# Mutational analysis of a nanobody designed against an HxlR-type protein

The target is an HTH hxlR-type domain-containing protein from Actinomycetes.

Target sequence: MGNMPARRTYAEQGDACATAHAIELLGDRWTYPIVRELMLAPKRFGELESGLRGITPAVLTARLRTLETTGLVRRATIPPPSNVAVYELTDWARELEPTLAALGRWAHGSPTRTIDGAGLTPDGAVQSMTSMAPRVPVEPAIEMQLHLFDARLERPVGYDYALSWDPAGLRIIRGRNPLATTTLRADSSEWAMILHAAQPLAGSGVEVEGDVALIERIVALIQG

Starting nanobody, numbered sequentially like the target: QVQLVESGGGLVQAGGSLRLSCAASGFTFRFADFYWYRQAPGKEREWVAAISAFEGETEYADSVKGRFTISRDNAKNTVYLQMNSLKPEDTAVYYCYVYGRQTYWGQGTQVTVSA

Predicted starting complex, target first:
Amino acid sequence: MGNMPARRTYAEQGDACATAHAIELLGDRWTYPIVRELMLAPKRFGELESGLRGITPAVLTARLRTLETTGLVRRATIPPPSNVAVYELTDWARELEPTLAALGRWAHGSPTRTIDGAGLTPDGAVQSMTSMAPRVPVEPAIEMQLHLFDARLERPVGYDYALSWDPAGLRIIRGRNPLATTTLRADSSEWAMILHAAQPLAGSGVEVEGDVALIERIVALIQG
Amino acid sequence: QVQLVESGGGLVQAGGSLRLSCAASGFTFRFADFYWYRQAPGKEREWVAAISAFEGETEYADSVKGRFTISRDNAKNTVYLQMNSLKPEDTAVYYCYVYGRQTYWGQGTQVTVSA
């Protein structure tokens, strides 16, 4: 019988380790980026494609099918009047969020990592903020509006995020923050570099409506 | 685990009122947008009302404007639909729906408006 897969699972090689199974689930190069792009909201196929630089529609279709089979992604329909097909993470897939954050923190120290010319999508930048934010109490609470776009795209669409940071922690969701009087507007890659790679806020392309000192406070809190 | 549990449905005469409740659990309530939908027998589900996250901006379908009011109580993790001046055409199963990081439907509560 010469039709065995070119690559066997760890269990097929006699390894019962659950962590080994997890590595297999996450090991395709598109699995994590897809999970990341679905972490904050359901997305249509075209929205996913635009956030996954270098993927083709055929590859995305195949990967989504695999992720449905493994129980990480499910289909949904936004109900009438929209009737839009979307993909979303399953509840089980959402349990990965803290694990993936821990992996990112560990990999930050990798001696072979290079970020030259690399960037983040708006959702990626927000997830980086929440994973890297220190667990410190913040009083008075910070309420802010973020508007992020991916300048790497030909026709970038901006996304809005409500940011709240209080003693319970930093929370960022898609949408408007009616309590916010300060708005930051930025390219998501540039914002991430300011937060995580010491790029100066002054002289950047970041636009602030409202209290610049609040933005400076956010940067200082994340940089530690 | 996310749960949406509707209650408050029943039989009411035309011109009467009902208040529906949707009790939510398993996610951060104040960050979620909530919607009421309804489905009459043999028809597609139709949107009725929406309330946004946080302080809750509201929207309504034309067929219910002025008669229905959606509200939320973030302390009780509950969304309400106050239905006044009910008409027989309001007869349907009413569903709570949340759109946030994921989408979820409640199981529905029956409202029957008799002539």

All structures and changes in binding are computational predictions, untested by experiment.

## 1. Arg30Asn and Tyr104His

Nanobody Arg30, in CDR1, grazes target Ser164 and Asp166, while Tyr104, in CDR3, hydrogen-bonds to target Asp91. Replacing them with asparagine and histidine gives a predicted loss, so the starting design remains the template for further mutation. The variant has no reliable modelled pose, although the shorter histidine may fail to reach Asp91.

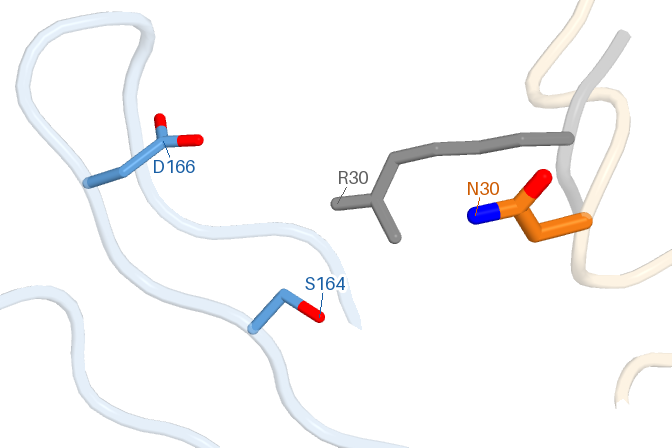
Arg30Asn beside target Ser164 and Asp166, with the old side chain gray, the new one orange and target residues blue. Dashes in these pictures mark polar contacts in a single prediction; a bond that most other predictions lack is treated as absent in the text.

## 2. Phe31Lys and Phe54Trp

Lysine replaces CDR1 Phe31, which rests against target Arg171 and Ile173, and tryptophan replaces CDR2 Phe54, which contacts target Ala162 and Pro178. The variant comes out far behind in the prediction and cannot be placed confidently. Lysine plausibly suffers beside a hydrophobic residue and another positive charge, but its effect is not isolated.

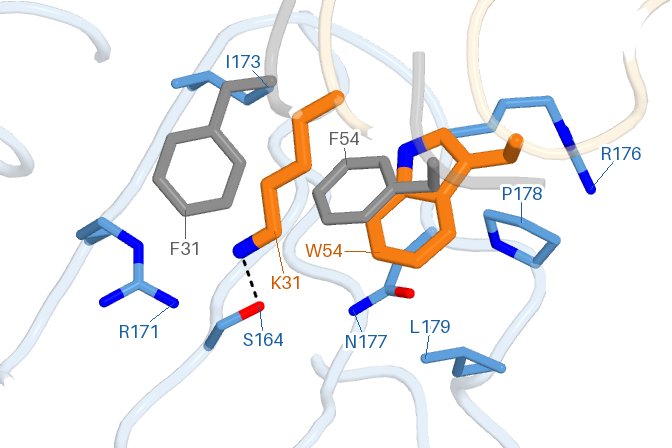
Phe31Lys and Phe54Trp with target Arg171, Ile173 and Pro178.

## 3. Phe54Arg

Here arginine alone replaces the ring lying against target Ala162 and Pro178. The mutation is predicted to be harmful. No dependable pose emerges, but a charged chain probably suits this nonpolar patch poorly, especially with target Arg176 nearby.

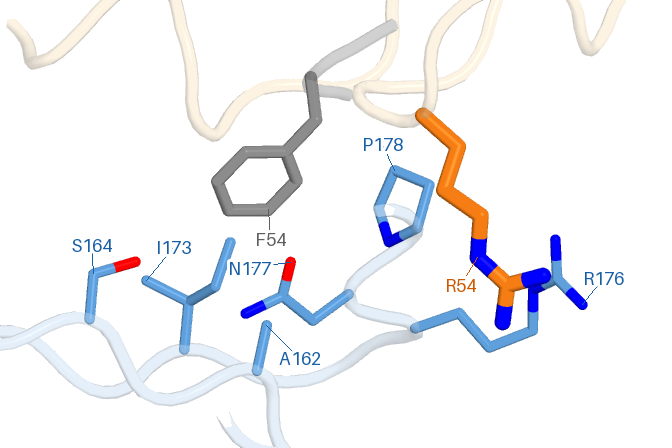
Phe54Arg laid onto the template's pose, near target Ala162, Arg176 and Pro178.

## 4. Glu55Gly and Tyr99Leu

Glu55, in CDR2, only brushes target Pro178 and Leu179, whereas Tyr99, in CDR3, packs against target Pro42 and Ile78. Glycine and leucine together bring a predicted gain, and the variant becomes the template.

Leu99 keeps both partners, suggesting that an aliphatic side chain suffices, and Gly55 makes no lasting contact. Nanobody Thr28, Tyr35 and Trp47 gain packing against target Arg171, Pro79 and Pro80, respectively. This may outweigh lost polar contacts, including the salt bridge from Glu57 to target Arg176.

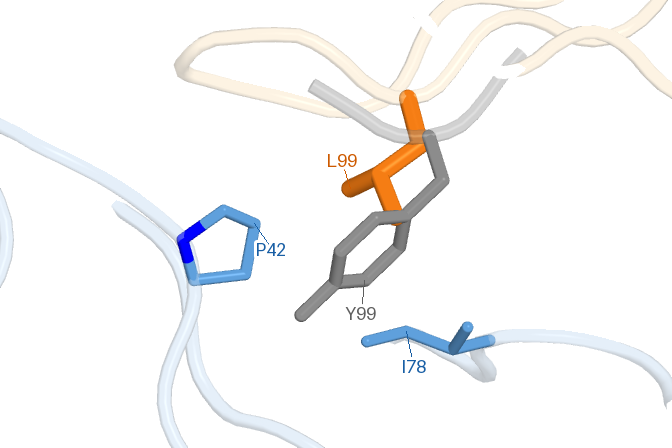
Tyr99Leu beside target Pro42 and Ile78.

## 5. Thr28His, Tyr97Pro and Gly100Asn

In CDR1, Thr28 packs against and hydrogen-bonds to target Arg171. In CDR3, Tyr97 bonds to the backbone of target Thr77 and leans on Pro79, while Gly100 skims target Ala41 and Pro42. Mutating all three produces a large predicted loss, with no trustworthy pose. Proline cannot reproduce the tyrosine's hydrogen bond and may distort the base of CDR3, though the other mutations could contribute.

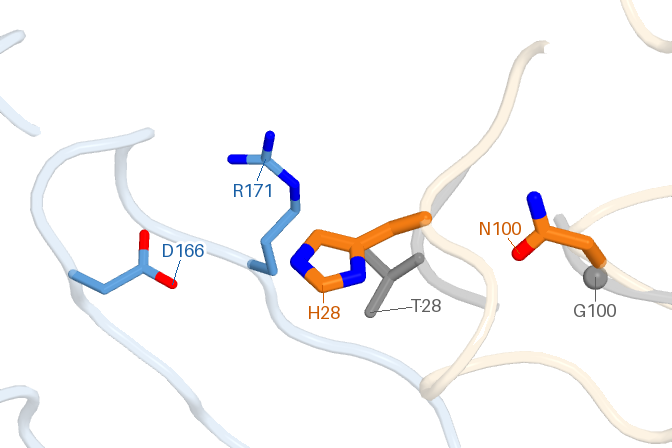
Thr28His and Gly100Asn with target Asp166 and Arg171.

## 6. Phe31Met

Methionine replaces the CDR1 ring that covers target strand residues Ala162, Ser164, Arg171 and Ile173. This variant is expected to be a stronger binder and is carried forward. Met31 keeps those contacts and adds target Leu163, although nanobody Arg101 leaves target Leu40. A flexible hydrophobic chain probably follows the strand surface better than a rigid ring.

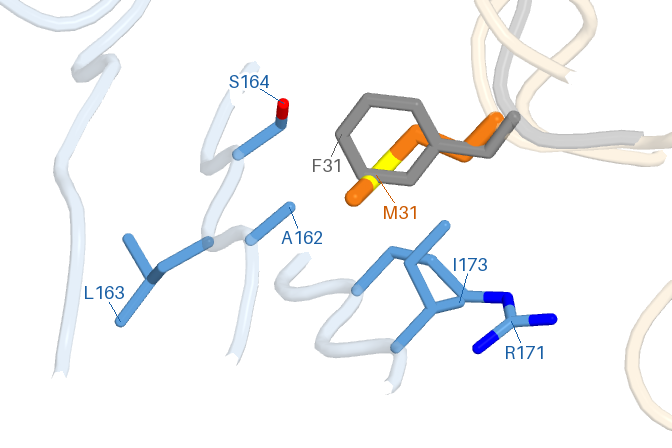
Phe31Met with target Ala162, Leu163, Ser164, Arg171 and Ile173.

## 7. Met31Ile, Ala53Ser and Phe54Leu

Met31 spans that strand patch, Ala53 in CDR2 scarcely reaches target Ile173, and Phe54 contacts target Ala162 and Pro178. The triple mutant comes out behind in the prediction. Ile31 retains only target Ile173, Ser53 finds no stable partner, and Leu54 lies against target Arg176 and Pro178. Reduced coverage of the strands is a likely cause, together with a lost salt bridge from nanobody Arg30 to target Asp166.

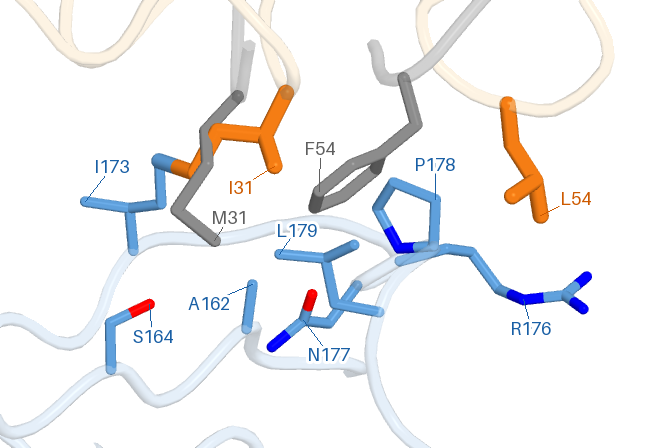
Met31Ile and Phe54Leu near target Ala162, Ile173, Arg176 and Pro178.

## 8. Phe54Met

Methionine takes the place of the ring between target Ala162 and Pro178. The result is a predicted loss. Met54 holds only Pro178, and the bridge from Arg30 to target Asp166 again disappears. Unlike position 31, this site seems to prefer a broad aromatic face.

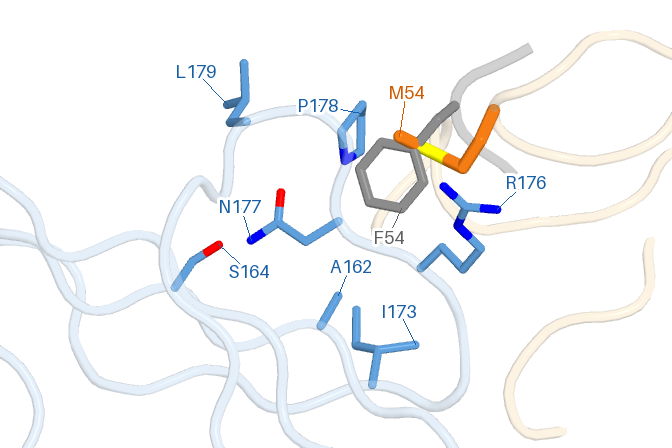
Phe54Met with target Ala162, Pro178 and their neighbours.

## 9. Tyr35Glu, Phe54Tyr and Tyr97Arg

Tyr35, in CDR1, and Tyr97 both rest on target Pro79, the latter also bonding to the Thr77 backbone; Phe54 meets target Ala162 and Pro178. The variant is expected to be a much weaker binder, and its pose is unresolved. Charged residues around Pro79 would presumably remove favorable packing between aromatic rings and proline. The hydroxyl added at position 54 cannot be judged separately.

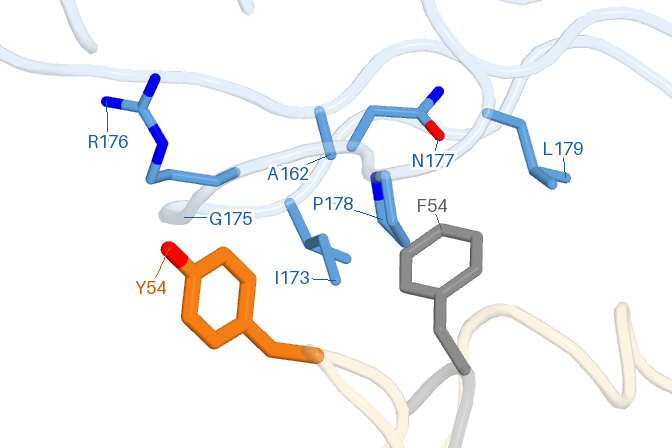
Phe54Tyr laid onto the template's pose, near target Ala162, Ile173 and Pro178.

## 10. Phe54Trp and Arg101Asp

Tryptophan enlarges the ring against target Ala162 and Pro178, while aspartate reverses the charge of CDR3 Arg101. That arginine pairs with target Glu97, packs against target Arg94 and Arg171 despite their like charge, and bonds to Arg94 through its backbone. The combination is predicted to be very harmful.

Trp54 lies along target Asn177, Pro178 and Leu179, and Asp101 forms a salt bridge with Arg94. This apparently fails to repay the loss of the Glu97 pairing and of hydrogen bonds from nanobody positions 101, 103 and 104 to target Arg94, Arg74 and Asp91, respectively.

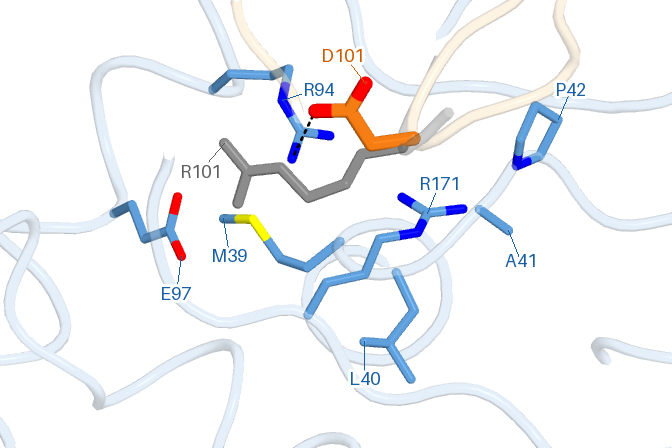
Arg101Asp among target Leu40, Arg94, Glu97 and Arg171.

## 11. Ala50Ser, Phe54Trp and Arg101Asn

Ala50, in CDR2, lightly touches target Pro80 and Pro81. Phe54 still contacts target Ala162 and Pro178, and Arg101 target Arg94, Glu97 and Arg171. The variant comes out ahead in the prediction and becomes the template.

Ser50 hydrogen-bonds to the Pro80 backbone, and Trp54 covers the target loop from Asn177 to Leu179. Asn101 preserves the packing and backbone bond to Arg94 without charge repulsion. Since variant 10 also carries Trp54, the difference between the two points to Ser50, Asn101 or both.

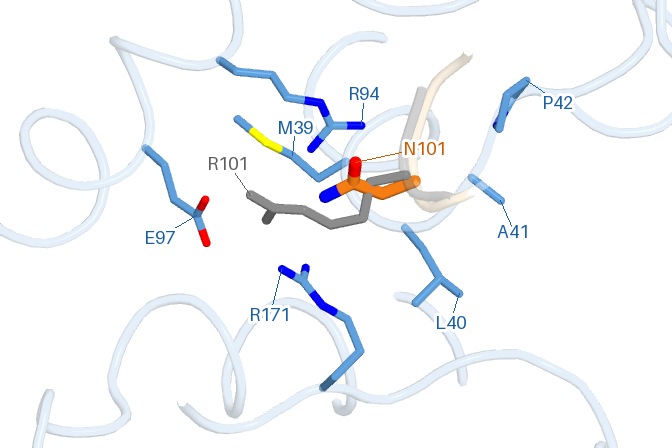
Arg101Asn among target Leu40, Arg94, Glu97 and Arg171.

## 12. Tyr97Trp and Gly100Glu

Tyr97 bonds to the backbone of target Thr77 and sits against Pro79, while Gly100 hardly meets target Pro42. Introducing tryptophan and glutamate is predicted to be helpful, and both enter the template.

Trp97 trades the hydrogen bond for packing across target Ile78 and Pro79, Glu100 forms a salt bridge with target Arg171, and nanobody Glu59 reaches target Pro80. These additions appear to outweigh the hydrogen bonds lost from Gln102 and Tyr104 to target Leu89 and Asp91.

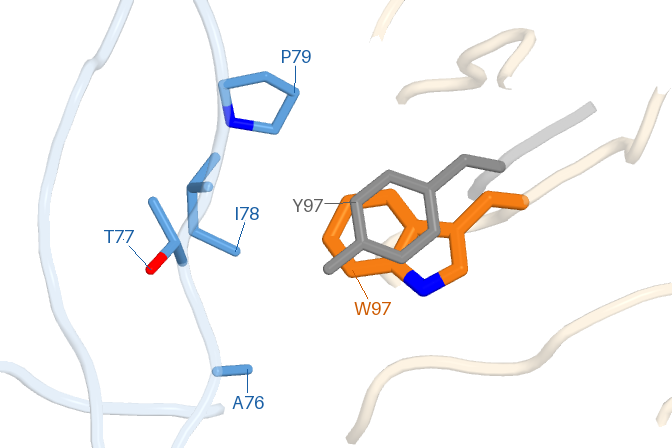
Tyr97Trp beside target Ala76, Thr77, Ile78 and Pro79.

## 13. Trp54Phe and Glu100Gly

Trp54, on target Asn177, Pro178 and Leu179, and Glu100, paired with target Arg171, revert to their starting identities. A large predicted loss follows. Phe54 touches the same loop residues, whereas Gly100 merely skirts target Leu40 and Ala41. The missing salt bridge is therefore the likelier cause, although the smaller ring may also matter.

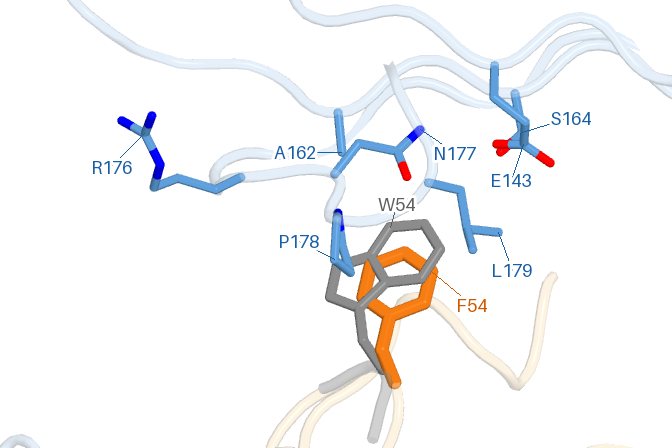
Trp54Phe near target Asn177, Pro178 and Leu179.

## 14. Arg30Lys, Tyr35Arg and Asn101Arg

Arg30 forms salt bridges with target Glu143 and Asp166 and a hydrogen bond with Ser164. Tyr35 rests on target Pro79, and Asn101 engages target Arg94. With all three replaced, the nanobody is expected to be a weaker binder.

Lys30 keeps the same partners. Arg35 exchanges packing for hydrogen bonds to target Ser82 and the Pro79 backbone, and Ser50 loses its bond to target Pro80. Arg101 regains target Glu97 but sits close to target Arg94 and Arg171. Both charge repulsion and rearrangement around the prolines could be responsible.

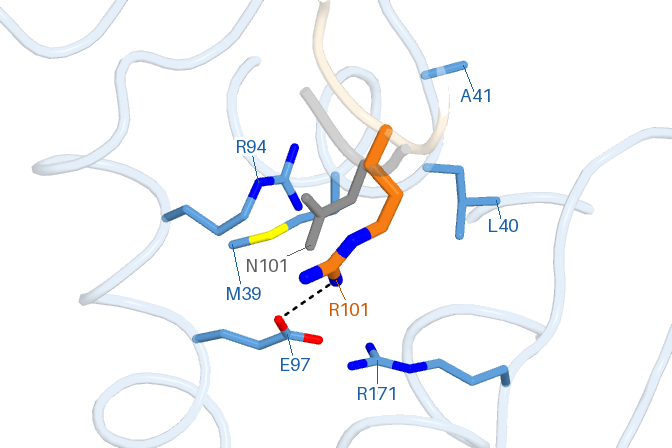
Asn101Arg with target Leu40, Arg94, Glu97 and Arg171.

## 15. Thr28Asp

Aspartate replaces the CDR1 threonine that lies against target Arg171. The variant falls behind in the prediction. Asp28 does form a salt bridge with Arg171 and touches target Ile173, but nanobody Arg30 loses its bonds to target Glu143, Ser164 and Asp166. The new ion pair seems to cost a more valuable neighbouring network.

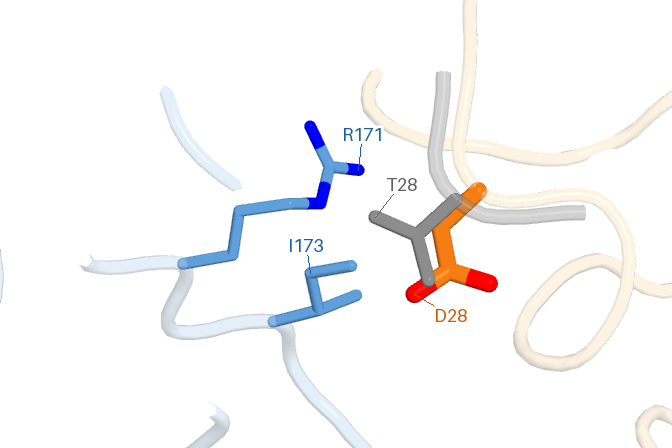
Thr28Asp beside target Arg171 and Ile173.

## 16. Ser50Ala and Asn101Ala

Alanine replaces both Ser50, bonded to the backbone of target Pro80, and Asn101, which holds target Arg94 through packing and a backbone bond. The predicted loss is large, and the template stands. Ala50 has no persistent contact, Ala101 only grazes its surroundings, and nanobody Tyr35 and Trp47 slip off target Pro79. The small polar residues may help seat the interface, though their contributions are not separated.

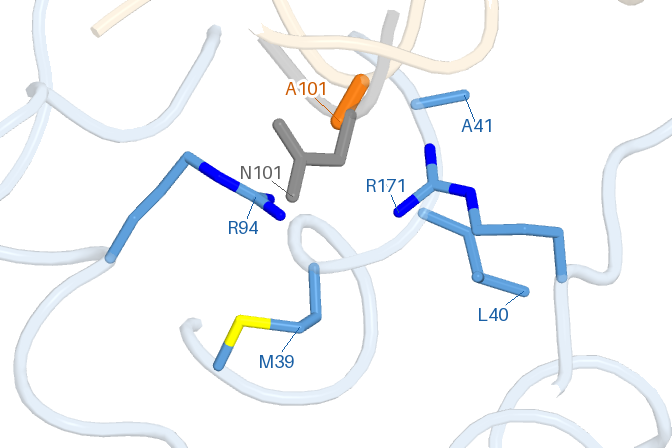
Asn101Ala near target Met39, Leu40, Arg94 and Arg171.

## The resulting design and its interface

The best design is variant 12, which comes out far ahead of the starting nanobody in the prediction and has a confidently modelled interface. It carries Phe31Met, Ala50Ser, Phe54Trp, Glu55Gly, Tyr97Trp, Tyr99Leu, Gly100Glu and Arg101Asn.

Final sequence: QVQLVESGGGLVQAGGSLRLSCAASGFTFRMADFYWYRQAPGKEREWVASISAWGGETEYADSVKGRFTISRDNAKNTVYLQMNSLKPEDTAVYYCWVLENQTYWGQGTQVTVSA

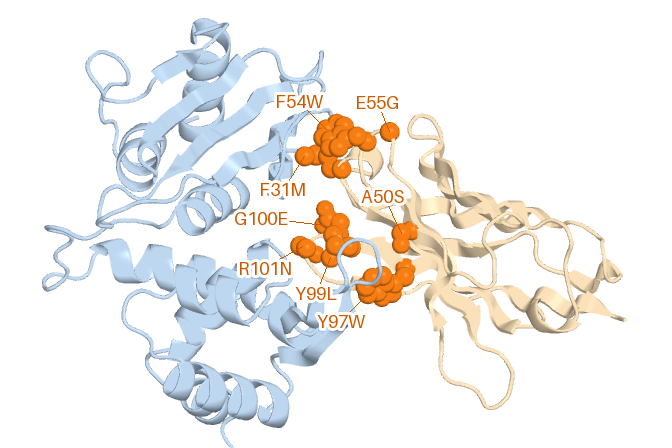
The final complex, with the target pale blue, the nanobody pale orange and side chains that differ from the start as orange spheres.

The predictions favor aromatic residues at nanobody positions 35, 37, 47 and 97 around target Pro79, with serine at 50 bonding to the Pro80 backbone. They also favor flexible methionine at 31 on the target strands, an aromatic ring at 54 against target Pro178, and leucine at 99 against target Pro42 and Ile78.

The preferred polar contacts join a positive residue at 30 to target Glu143 and Asp166, glutamate at 100 to target Arg171, and neutral asparagine at 101 to target Arg94. Nanobody Gln102 and Thr103, never mutated, add hydrogen bonds to target Arg74, Glu88, Asp91 and Arg94.

Single mutations argue against arginine or methionine at 54 and aspartate at 28. Combined mutations argue, less directly, against charges at 31, 35, 97 and 101, proline at 97, and stripping the polar side chains from 50, 100 and 101.